# Shaping a nanobody against a DUF6973 protein

A tyrosine sits in a loop of the target, a DUF6973 domain-containing protein from Flavobacteriaceae, near helices bearing glutamates. Its aromatic ring and their negative charges are among the features our 112-residue nanobody faces. All structures and binding effects here are predicted by computation, not measured.

Target sequence: MQHLPFILPTYRATKSCMIVSTANFGRAHYKNGPANAFRHAYWNYAIAKACEKYSTNTKKIVSWTKDITDWHEFAFPNRELAKVMDCHNNLVGLVTYQEQSFSTSEEAINYFLELAENSVKIKHSNETKNLKYSLVHITASDER

Starting nanobody: EVQLVESGGGLVQAGGSLRLSCVASGIIVSKSVIAWYRQPPGNERDWVATITRHFIDYADSVKGRFTVSRDNAKNTLYLQMNSLEPEDTATYYCWDGKNDIWGQGTLVTVSS

Computed backbone of the complex, before any changes:
């Protein structure tokens, strides 16, 4: 199947996600805290939502979004715990796209801001498996 | 300071029911990520259920038998446990995910 129609909305959504993340958190979303958790989850939601202009096939949209964001996590090496955190938060964004309805992008942004405010600190990779609807983060000491 | 206090544990026959309580202070239960865990004798803690502001999620082993609910006026989380089996014997804990705070636990023993 061709994925060419999804490339442009993916680029635009990624750019918008960075703008939204910086507007809400300044530079904090580049660190492994709650702001980063927001960026990863909203990124997946925004890509999937933007792709709706080009397809009504939700399974294809979700598969594309997951492939792109998983590739990003693979291509940019990180410590194992940070990678687990990022992959988990990506998945929460996709689950939200599949299971929630928002009338505006602002409503979606506010939802993810609330999840980030209540994100769960993890110390071990196995701590994400039971947090399907919650964002996670690690401390600065775990970044090293 | 966040504090969680579980109660309601006891001895019950298989097929019976119990309701556990988790009374919270220092957090607002209706806005928090709180989970029930259980630790069977001699084993690691197992996840039971998580409640957030928006969702409740259950472990497969308890779906349909256990129900999480809240009383916001009392800042209290409940775990209603029905159709209890001996495999449900454990110390049950509530956990505040944001602050990583655990209660002291309440023991549930299910006899054959």
């Amino acid at each position: 199947m061709q994925h060419l129609p999804f490339i442009l909305p993916t680029y635009r959504a990624t750019k918008s996600c960075m703008i939204v993340s910086t507007a809400n958190f300044g530079r904090a979303h580049y660190k492994n805290g709650p702001a980063n958790a927001f960026r990863h989850a909203y990124w997946n939601y925004a890509i999937a939502k933007a792709c709706e202009k080009y397809s009504t096939n939700t399974k294809k949209i979700v598969s594309w979004t997951k492939d792109i964001t998983d590739w990003h996590e693979f291509a940019f090496p990180n410590r194992e715990l940070a990678k687990v955190m990022d992959c988990h938060n990506n998945l929460v964004g996709l689950v939200t796209y599949q299971e929630q309805s928002f009338s505006t992008s602002e409503e979606a942004i506010n939802y993810f801001l609330e999840l980030a405010e209540n994100s769960v600190k993890i110390k071990h990779s196995n701590e994400t498996k039971n947090l399907k609807y919650s964002l996670v983060h690690i401390t600065a000491s775990d970044e090293r | 300071e966040v504090q969680l206090v579980e109660s309601g544990g006891g001895l019950v026959q298989a097929g019976g029911s119990l309701r556990l309580s988790c009374v919270a202070s220092g957090i607002i239960v209706s806005k928090s990520v709180i989970a029930w865990y259980r630790q069977p004798p001699g084993n690691e803690r197992d996840w039971v259920a998580t409640i957030t502001r928006h969702f409740i999620d259950y472990a497969d082993s308890v779906k349909g038998r256990f129900t999480v609910s809240r009383d916001n006026a009392k800042n209290t989380l409940y775990l209603q446990m029905n159709s209890l089996e001996p495999e449900d014997t454990a110390t049950y804990y509530c956990w505040d995910g944001k602050n990583d705070i655990w209660g002291q636990g309440t023991l549930v023993t299910v006899s054959s």

Numbering runs sequentially along each chain rather than by an antibody scheme. Substitutions are always in the nanobody, whose binding loops are CDR1 to CDR3, and the residues they touch belong to the target. Each variant is compared with the parent sequence, the best design so far.

## T52Q + W95L

Problem: T52 in CDR2 grazes S134, and W95 in CDR3 rests on V120. What do a longer polar residue and a smaller hydrophobe do?

Solution: The predicted loss is large, and no reliable binding pose emerges. Leucine may cover V120 poorly, or glutamine may crowd its surroundings.

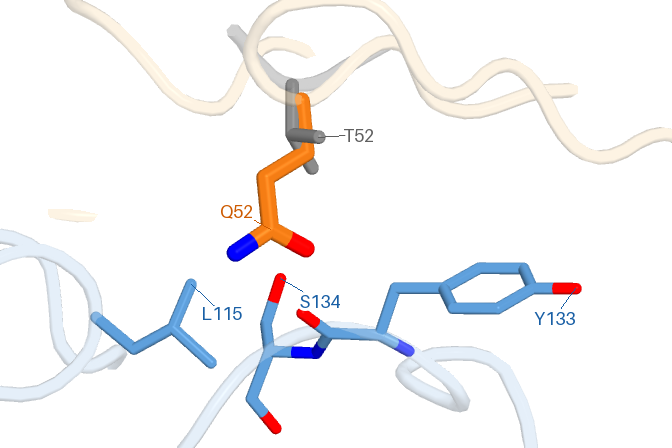
T52Q (old side chain gray, new orange) is overlaid on the parent pose near target L115, Y133 and S134 (blue). In every panel, a dashed line is a polar contact in that particular model; the text counts only contacts that most of the models share.

## I28T + F55R

Problem: I28 in CDR1 has no lasting contact, while F55 in CDR2 lies against Q100 and Y133. How do threonine and arginine compare?

Solution: The pair is predicted to be beneficial, and both substitutions enter the parent sequence. R55 forms a salt bridge with E99 and both packs against and hydrogen-bonds to Y133. Nanobody K31 and T50 gain hydrogen bonds to N118 and N130, respectively. T28 stays uninvolved, so charge pairing is a plausible, though unisolated, cause.

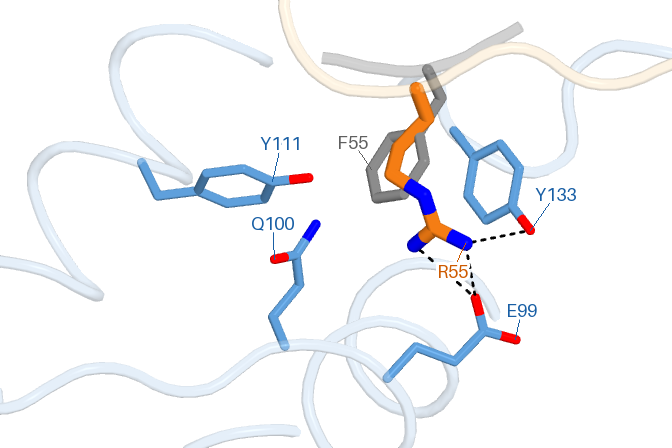
F55R is shown with target E99, Q100, Y111 and Y133.

## T50W + G97I

Problem: T50 in CDR2 hydrogen-bonds to the N130 backbone, and G97 in CDR3 brushes V120 and K121. What does added bulk bring?

Solution: It is computed to be strongly unfavorable, leaving no dependable pose. Tryptophan removes the bonding hydroxyl, and isoleucine may not fit where glycine does.

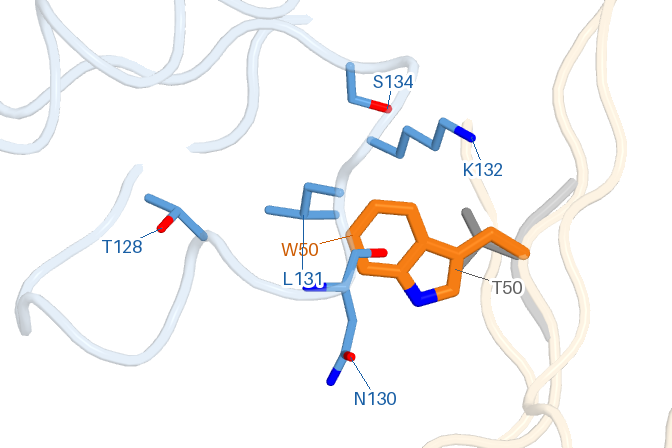
T50W is overlaid on the parent pose near target N130, L131 and K132.

## V33I + D57P

Problem: V33 in CDR1 contacts V120 and S134, and D57 in CDR2 leans on Y133. How do isoleucine and proline fare?

Solution: They are predicted to be highly deleterious, and the pose becomes uncertain. Isoleucine may be too large, or proline, lacking a backbone NH, may distort CDR2.

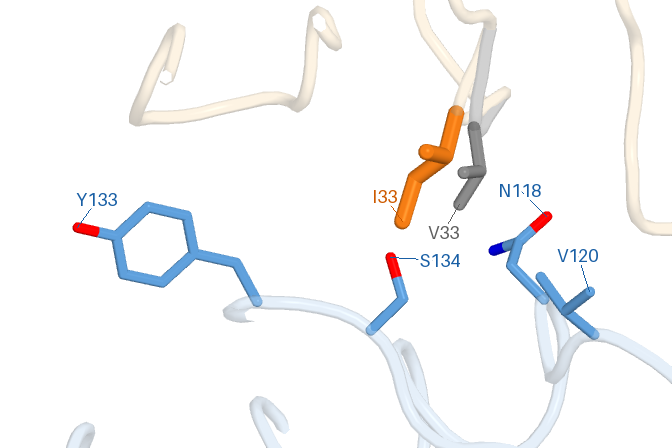
V33I is overlaid on the parent pose near target N118, V120 and S134.

## S32T + T52V

Problem: S32 in CDR1 skims N118, and T52 lightly touches Y133 and S134. What follows from adding a methyl to one and swapping the other's hydroxyl for a methyl?

Solution: A large predicted gain follows, and both are kept. V52 now packs against Y133 and S134, while T32 remains peripheral. Nanobody R53 gains contact with Y111 as its neighbor H54 loses Y111 and a hydrogen bond to E114. R55 reaches Q100 and trades its Y133 hydrogen bond for one to T96. Valine probably suits the aromatic ring better than threonine, though T32 may contribute.

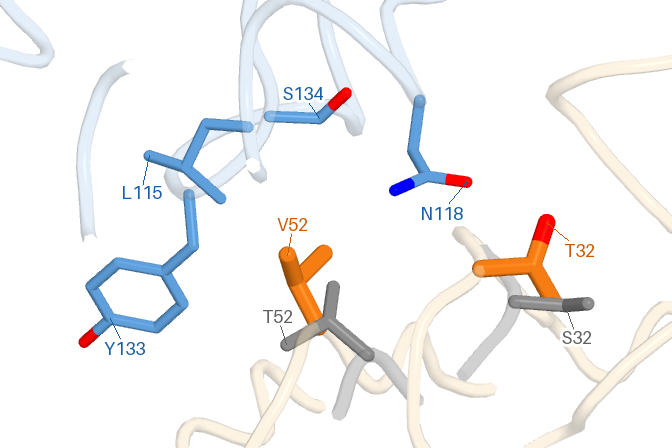
S32T + T52V is shown with target L115, N118, Y133 and S134.

## T50S + W95F

Problem: T50 bonds to the N130 backbone, and W95 covers V120 and L131. What happens with smaller relatives of each?

Solution: The model finds no convincing pose and predicts a large loss. Serine keeps a hydroxyl and phenylalanine a ring, so exact shape may matter at either position.

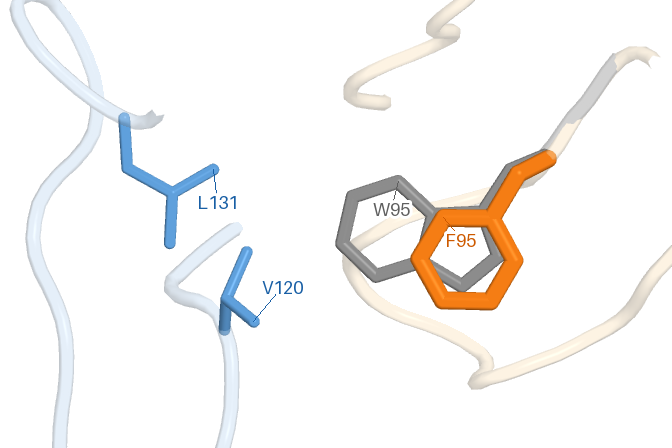
W95F is overlaid on the parent pose near target V120 and L131.

## V52I + R55V

Problem: V52 sits against Y133 and S134. R55 pairs with E99 and touches T96, Q100, Y111 and Y133. How do isoleucine and valine serve?

Solution: The variant is computed to be very unfavorable, with no trustworthy pose. Valine lacks arginine's reach and charge, and isoleucine may overfill position 52.

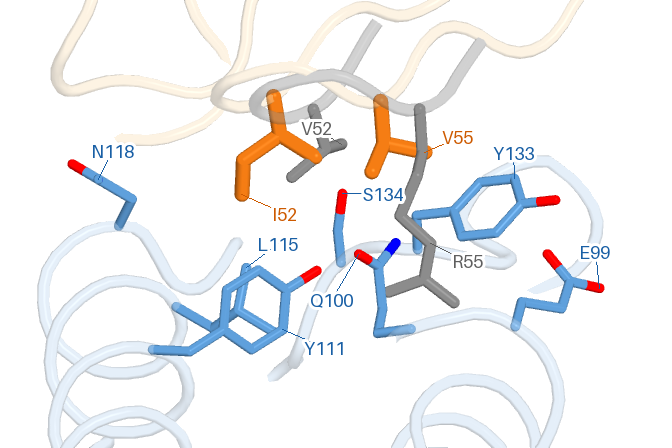
V52I + R55V is shown with target E99, Y111, Y133 and S134.

## V52A + G97L

Problem: V52 meets Y133 and S134, while G97 just reaches V120. What if the first shrinks and the second grows?

Solution: A large loss is predicted, and the placement is unresolved. Alanine probably gives up packing, while leucine may crowd CDR3.

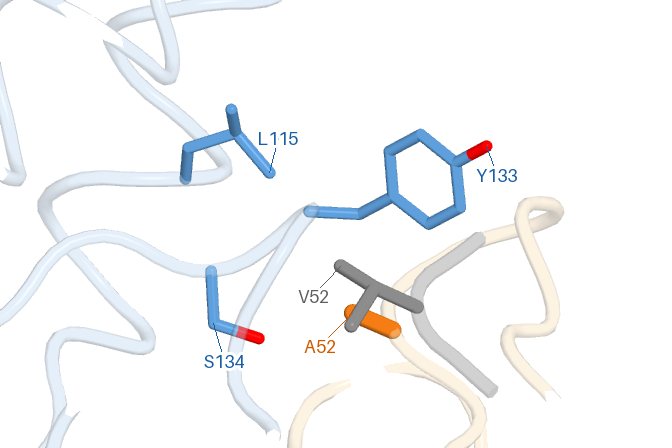
V52A is shown with target L115, Y133 and S134.

## I56P + K98A

Problem: I56 in CDR2 grazes Y133, and K98 in CDR3 packs against and hydrogen-bonds to N118. What do proline and alanine change?

Solution: Together they are predicted to be strongly deleterious. P56 still grazes Y133, and A98 touches N118 without the hydrogen bond. That missing bond, or backbone strain from proline, could be responsible.

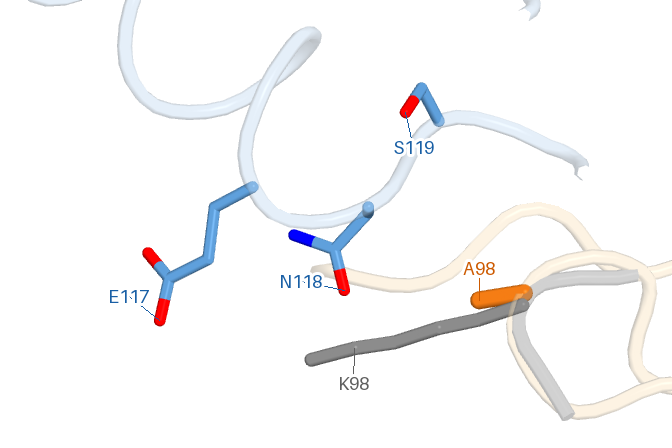
K98A is shown with target E117, N118 and S119.

## R53K + R55F

Problem: R53 in CDR2 lies along Y111 and forms a salt bridge with E114, while R55 bridges to E99. How do lysine and a returning phenylalanine compare?

Solution: The exchange is predicted to be neutral, and the parent sequence stays. K53 keeps both partners and adds L115. F55 packs against E99 and Y133 without a salt bridge. Packing may offset the lost polar interactions.

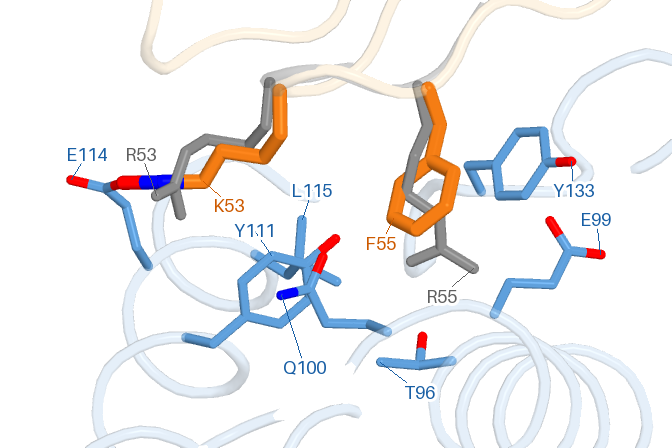
R53K + R55F is shown with target E99, Y111, E114, L115 and Y133.

## T50N + K98R

Problem: T50 hydrogen-bonds to N130, and K98 to N118. What comes of a different polar group and a different positive one?

Solution: The result is a large predicted loss. N50 keeps the backbone bond, and R98 trades the N118 hydrogen bond for a salt bridge with E117. Nanobody W95 loses L131, which suggests a shifted fit, but the contacts do not fully explain the drop.

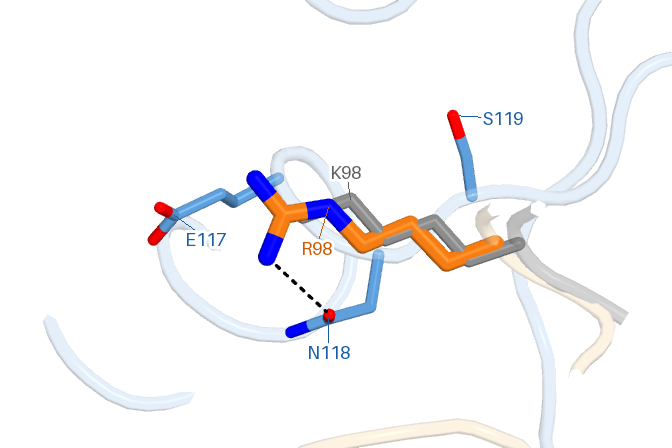
K98R is shown with target E117, N118 and S119.

## R55F + I56K

Problem: R55 pairs with E99, and I56 hardly meets Y133. How does phenylalanine do with lysine next door?

Solution: This combination is computed to be unfavorable. F55 again packs against E99 and Y133, and K56 adds no real contact. Nanobody T50 loses its N130 bond, and D57 loses contact with K132. Since R55F also occurs in a neutral variant, either I56K hurts or R53K compensates there.

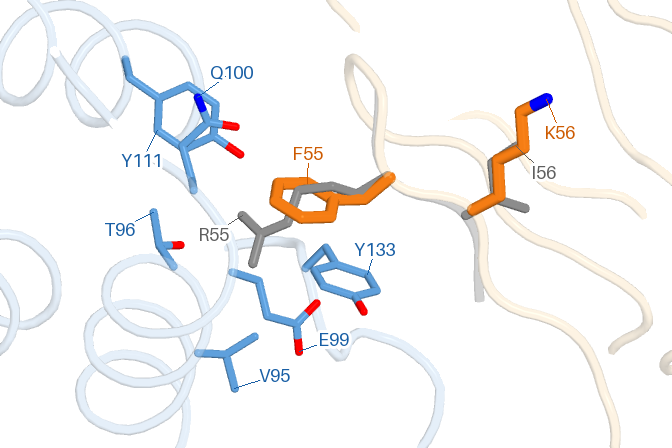
R55F + I56K is shown with target E99, Q100, Y111 and Y133.

## V33Y + R55H

Problem: V33 contacts V120 and S134, and R55 extends to E99. What do rings do at both positions?

Solution: They are predicted to be highly deleterious, yielding no credible pose. Tyrosine may be too bulky, and the shorter, mostly uncharged histidine is unlikely to reproduce the salt bridge.

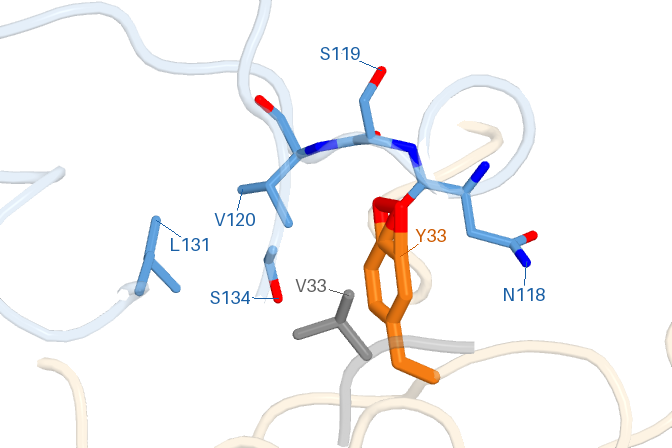
V33Y is shown with target N118, V120, L131 and S134.

## V52Y + I56L

Problem: V52 packs against Y133 and S134, with I56 at the fringe of Y133. What is the effect of tyrosine and leucine?

Solution: The predicted loss is large, and no pose is well supported. Because leucine is a mild change at a marginal contact, crowding by Y52 seems the likelier cause.

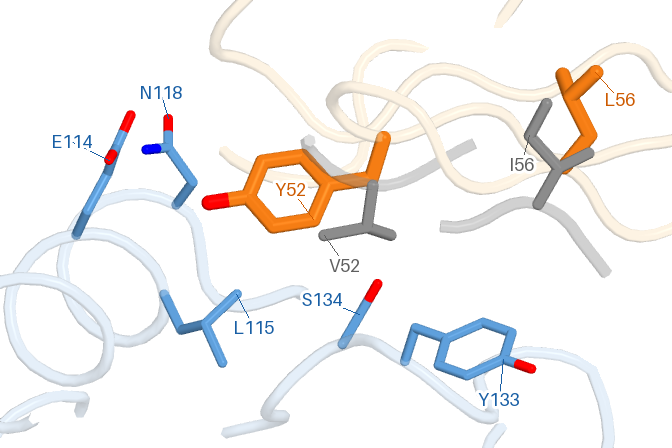
V52Y + I56L is shown with target L115, N118, Y133 and S134.

## V33L + R53H

Problem: V33 touches V120 and S134, while R53 touches Y111 and pairs with E114. How do leucine and histidine perform?

Solution: They are computed to be strongly unfavorable. L33 keeps only S134, and H53 retains its packing but loses the salt bridge. Nanobody T50 and W95 also lose N130 and L131, respectively. Poorer fit and lost charge may both contribute.

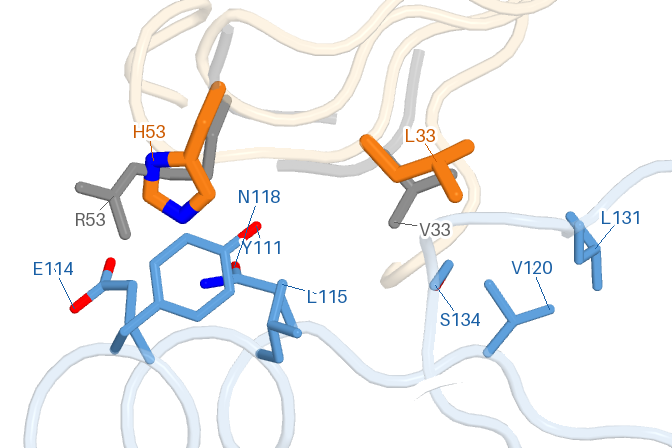
V33L + R53H is shown with target Y111, E114, V120 and S134.

## T32S + R55G

Problem: T32 skims N118, and R55 spans the patch around E99 and Y133. What does trimming both do?

Solution: It brings a large predicted loss and an indeterminate pose. Glycine removes a well-connected side chain, although reverting to S32 may also cost something.

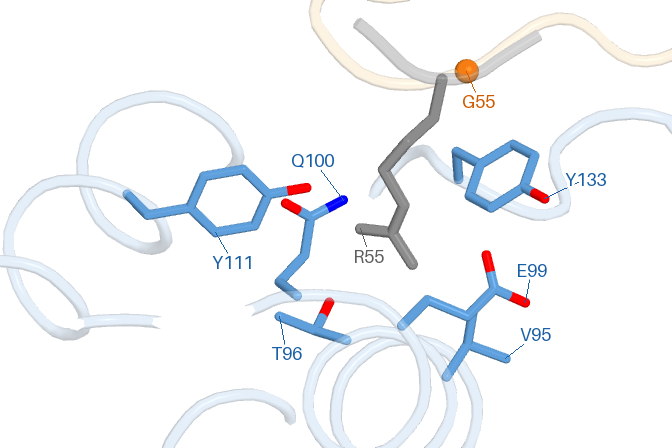
R55G is shown with target T96, E99, Q100, Y111 and Y133.

## R53D + I56W

Problem: R53 engages Y111 and E114, while I56 brushes Y133. What follows from a reversed charge and a larger hydrophobe?

Solution: The variant is predicted to be severely deleterious. D53 loses E114 and scarcely reaches Y111, and W56 gains nothing on Y133. A short, negative side chain probably sits poorly opposite a glutamate.

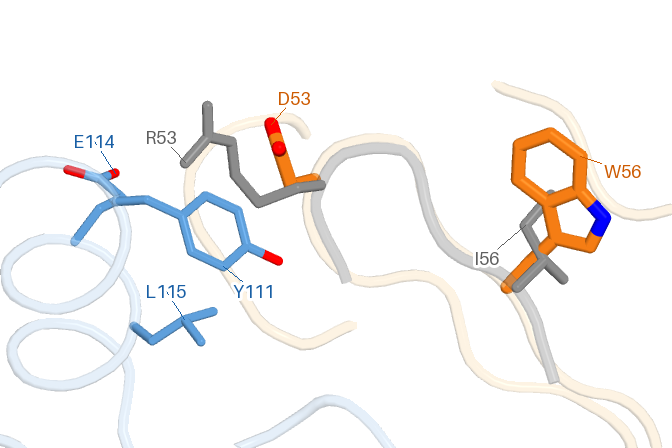
R53D + I56W is shown with target Y111, E114 and L115.

## V33P + R55K

Problem: V33 rests on V120 and S134, and R55 combines an E99 salt bridge with hydrogen bonds to T96 and Y111. How do proline and lysine compare?

Solution: The pair is predicted to be beneficial, and both are retained. P33 adds N118 to valine's contacts. K55 gives up the hydrogen bonds but keeps the salt bridge and Y133 packing, and nanobody K31 gains a salt bridge with E114. Compact, rigid proline may position CDR1 well, though neither substitution is tested alone.

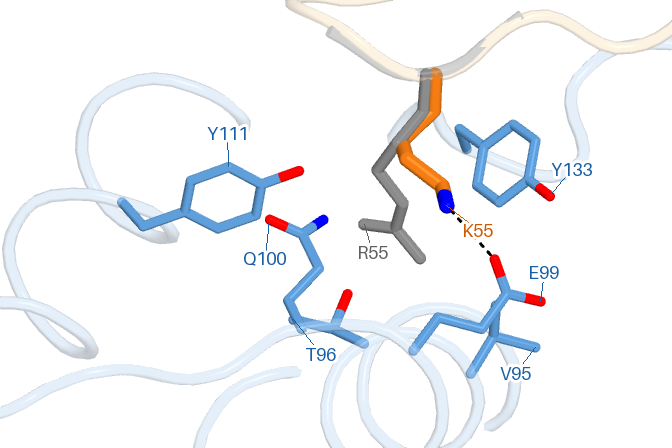
R55K is shown with target T96, E99, Y111 and Y133.

## The resulting nanobody

The best design carries I28T + S32T + V33P + T52V + F55K. It shows a large predicted gain over the start, with a confidently modelled interface.

Final nanobody: EVQLVESGGGLVQAGGSLRLSCVASGITVSKTPIAWYRQPPGNERDWVATIVRHKIDYADSVKGRFTVSRDNAKNTLYLQMNSLEPEDTATYYCWDGKNDIWGQGTLVTVSS

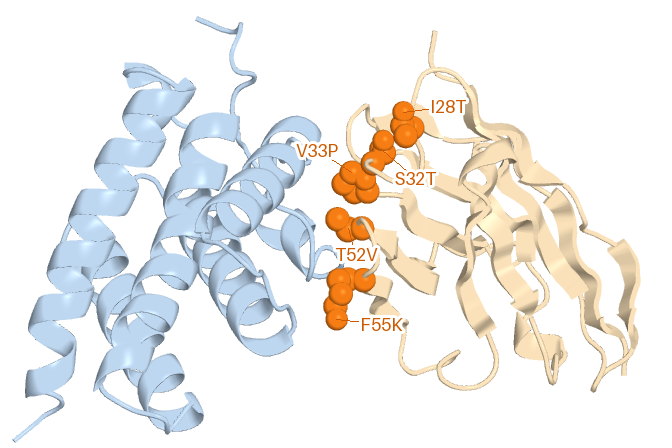
The final complex shows the target in pale blue and the nanobody in pale orange, with side chains that differ from the start as orange spheres.

## What this target wants

The predictions favor long, positive side chains facing the target's helical glutamates: nanobody K31 and R53 at E114, and K55 at E99. Lysine at 53 and phenylalanine at 55 are tolerated together, so reach and packing seem to matter alongside charge.

They also favor compact nonpolar residues, with P33 against target N118, V120 and S134, and V52 against Y133 and S134. Nanobody W95 covers target V120 and L131, framework W47 and the T50 hydroxyl meet N130, D57 rests on K132 and Y133, and K98 hydrogen-bonds to N118.

The changes to avoid, judging by the predictions, are extra bulk at nanobody positions 33, 50, 52 and 97, shrinking 52 or 95, histidine or aspartate at 53, short side chains at 55, and proline at 56 or 57. Because the substitutions come in pairs, each of these preferences remains an inference.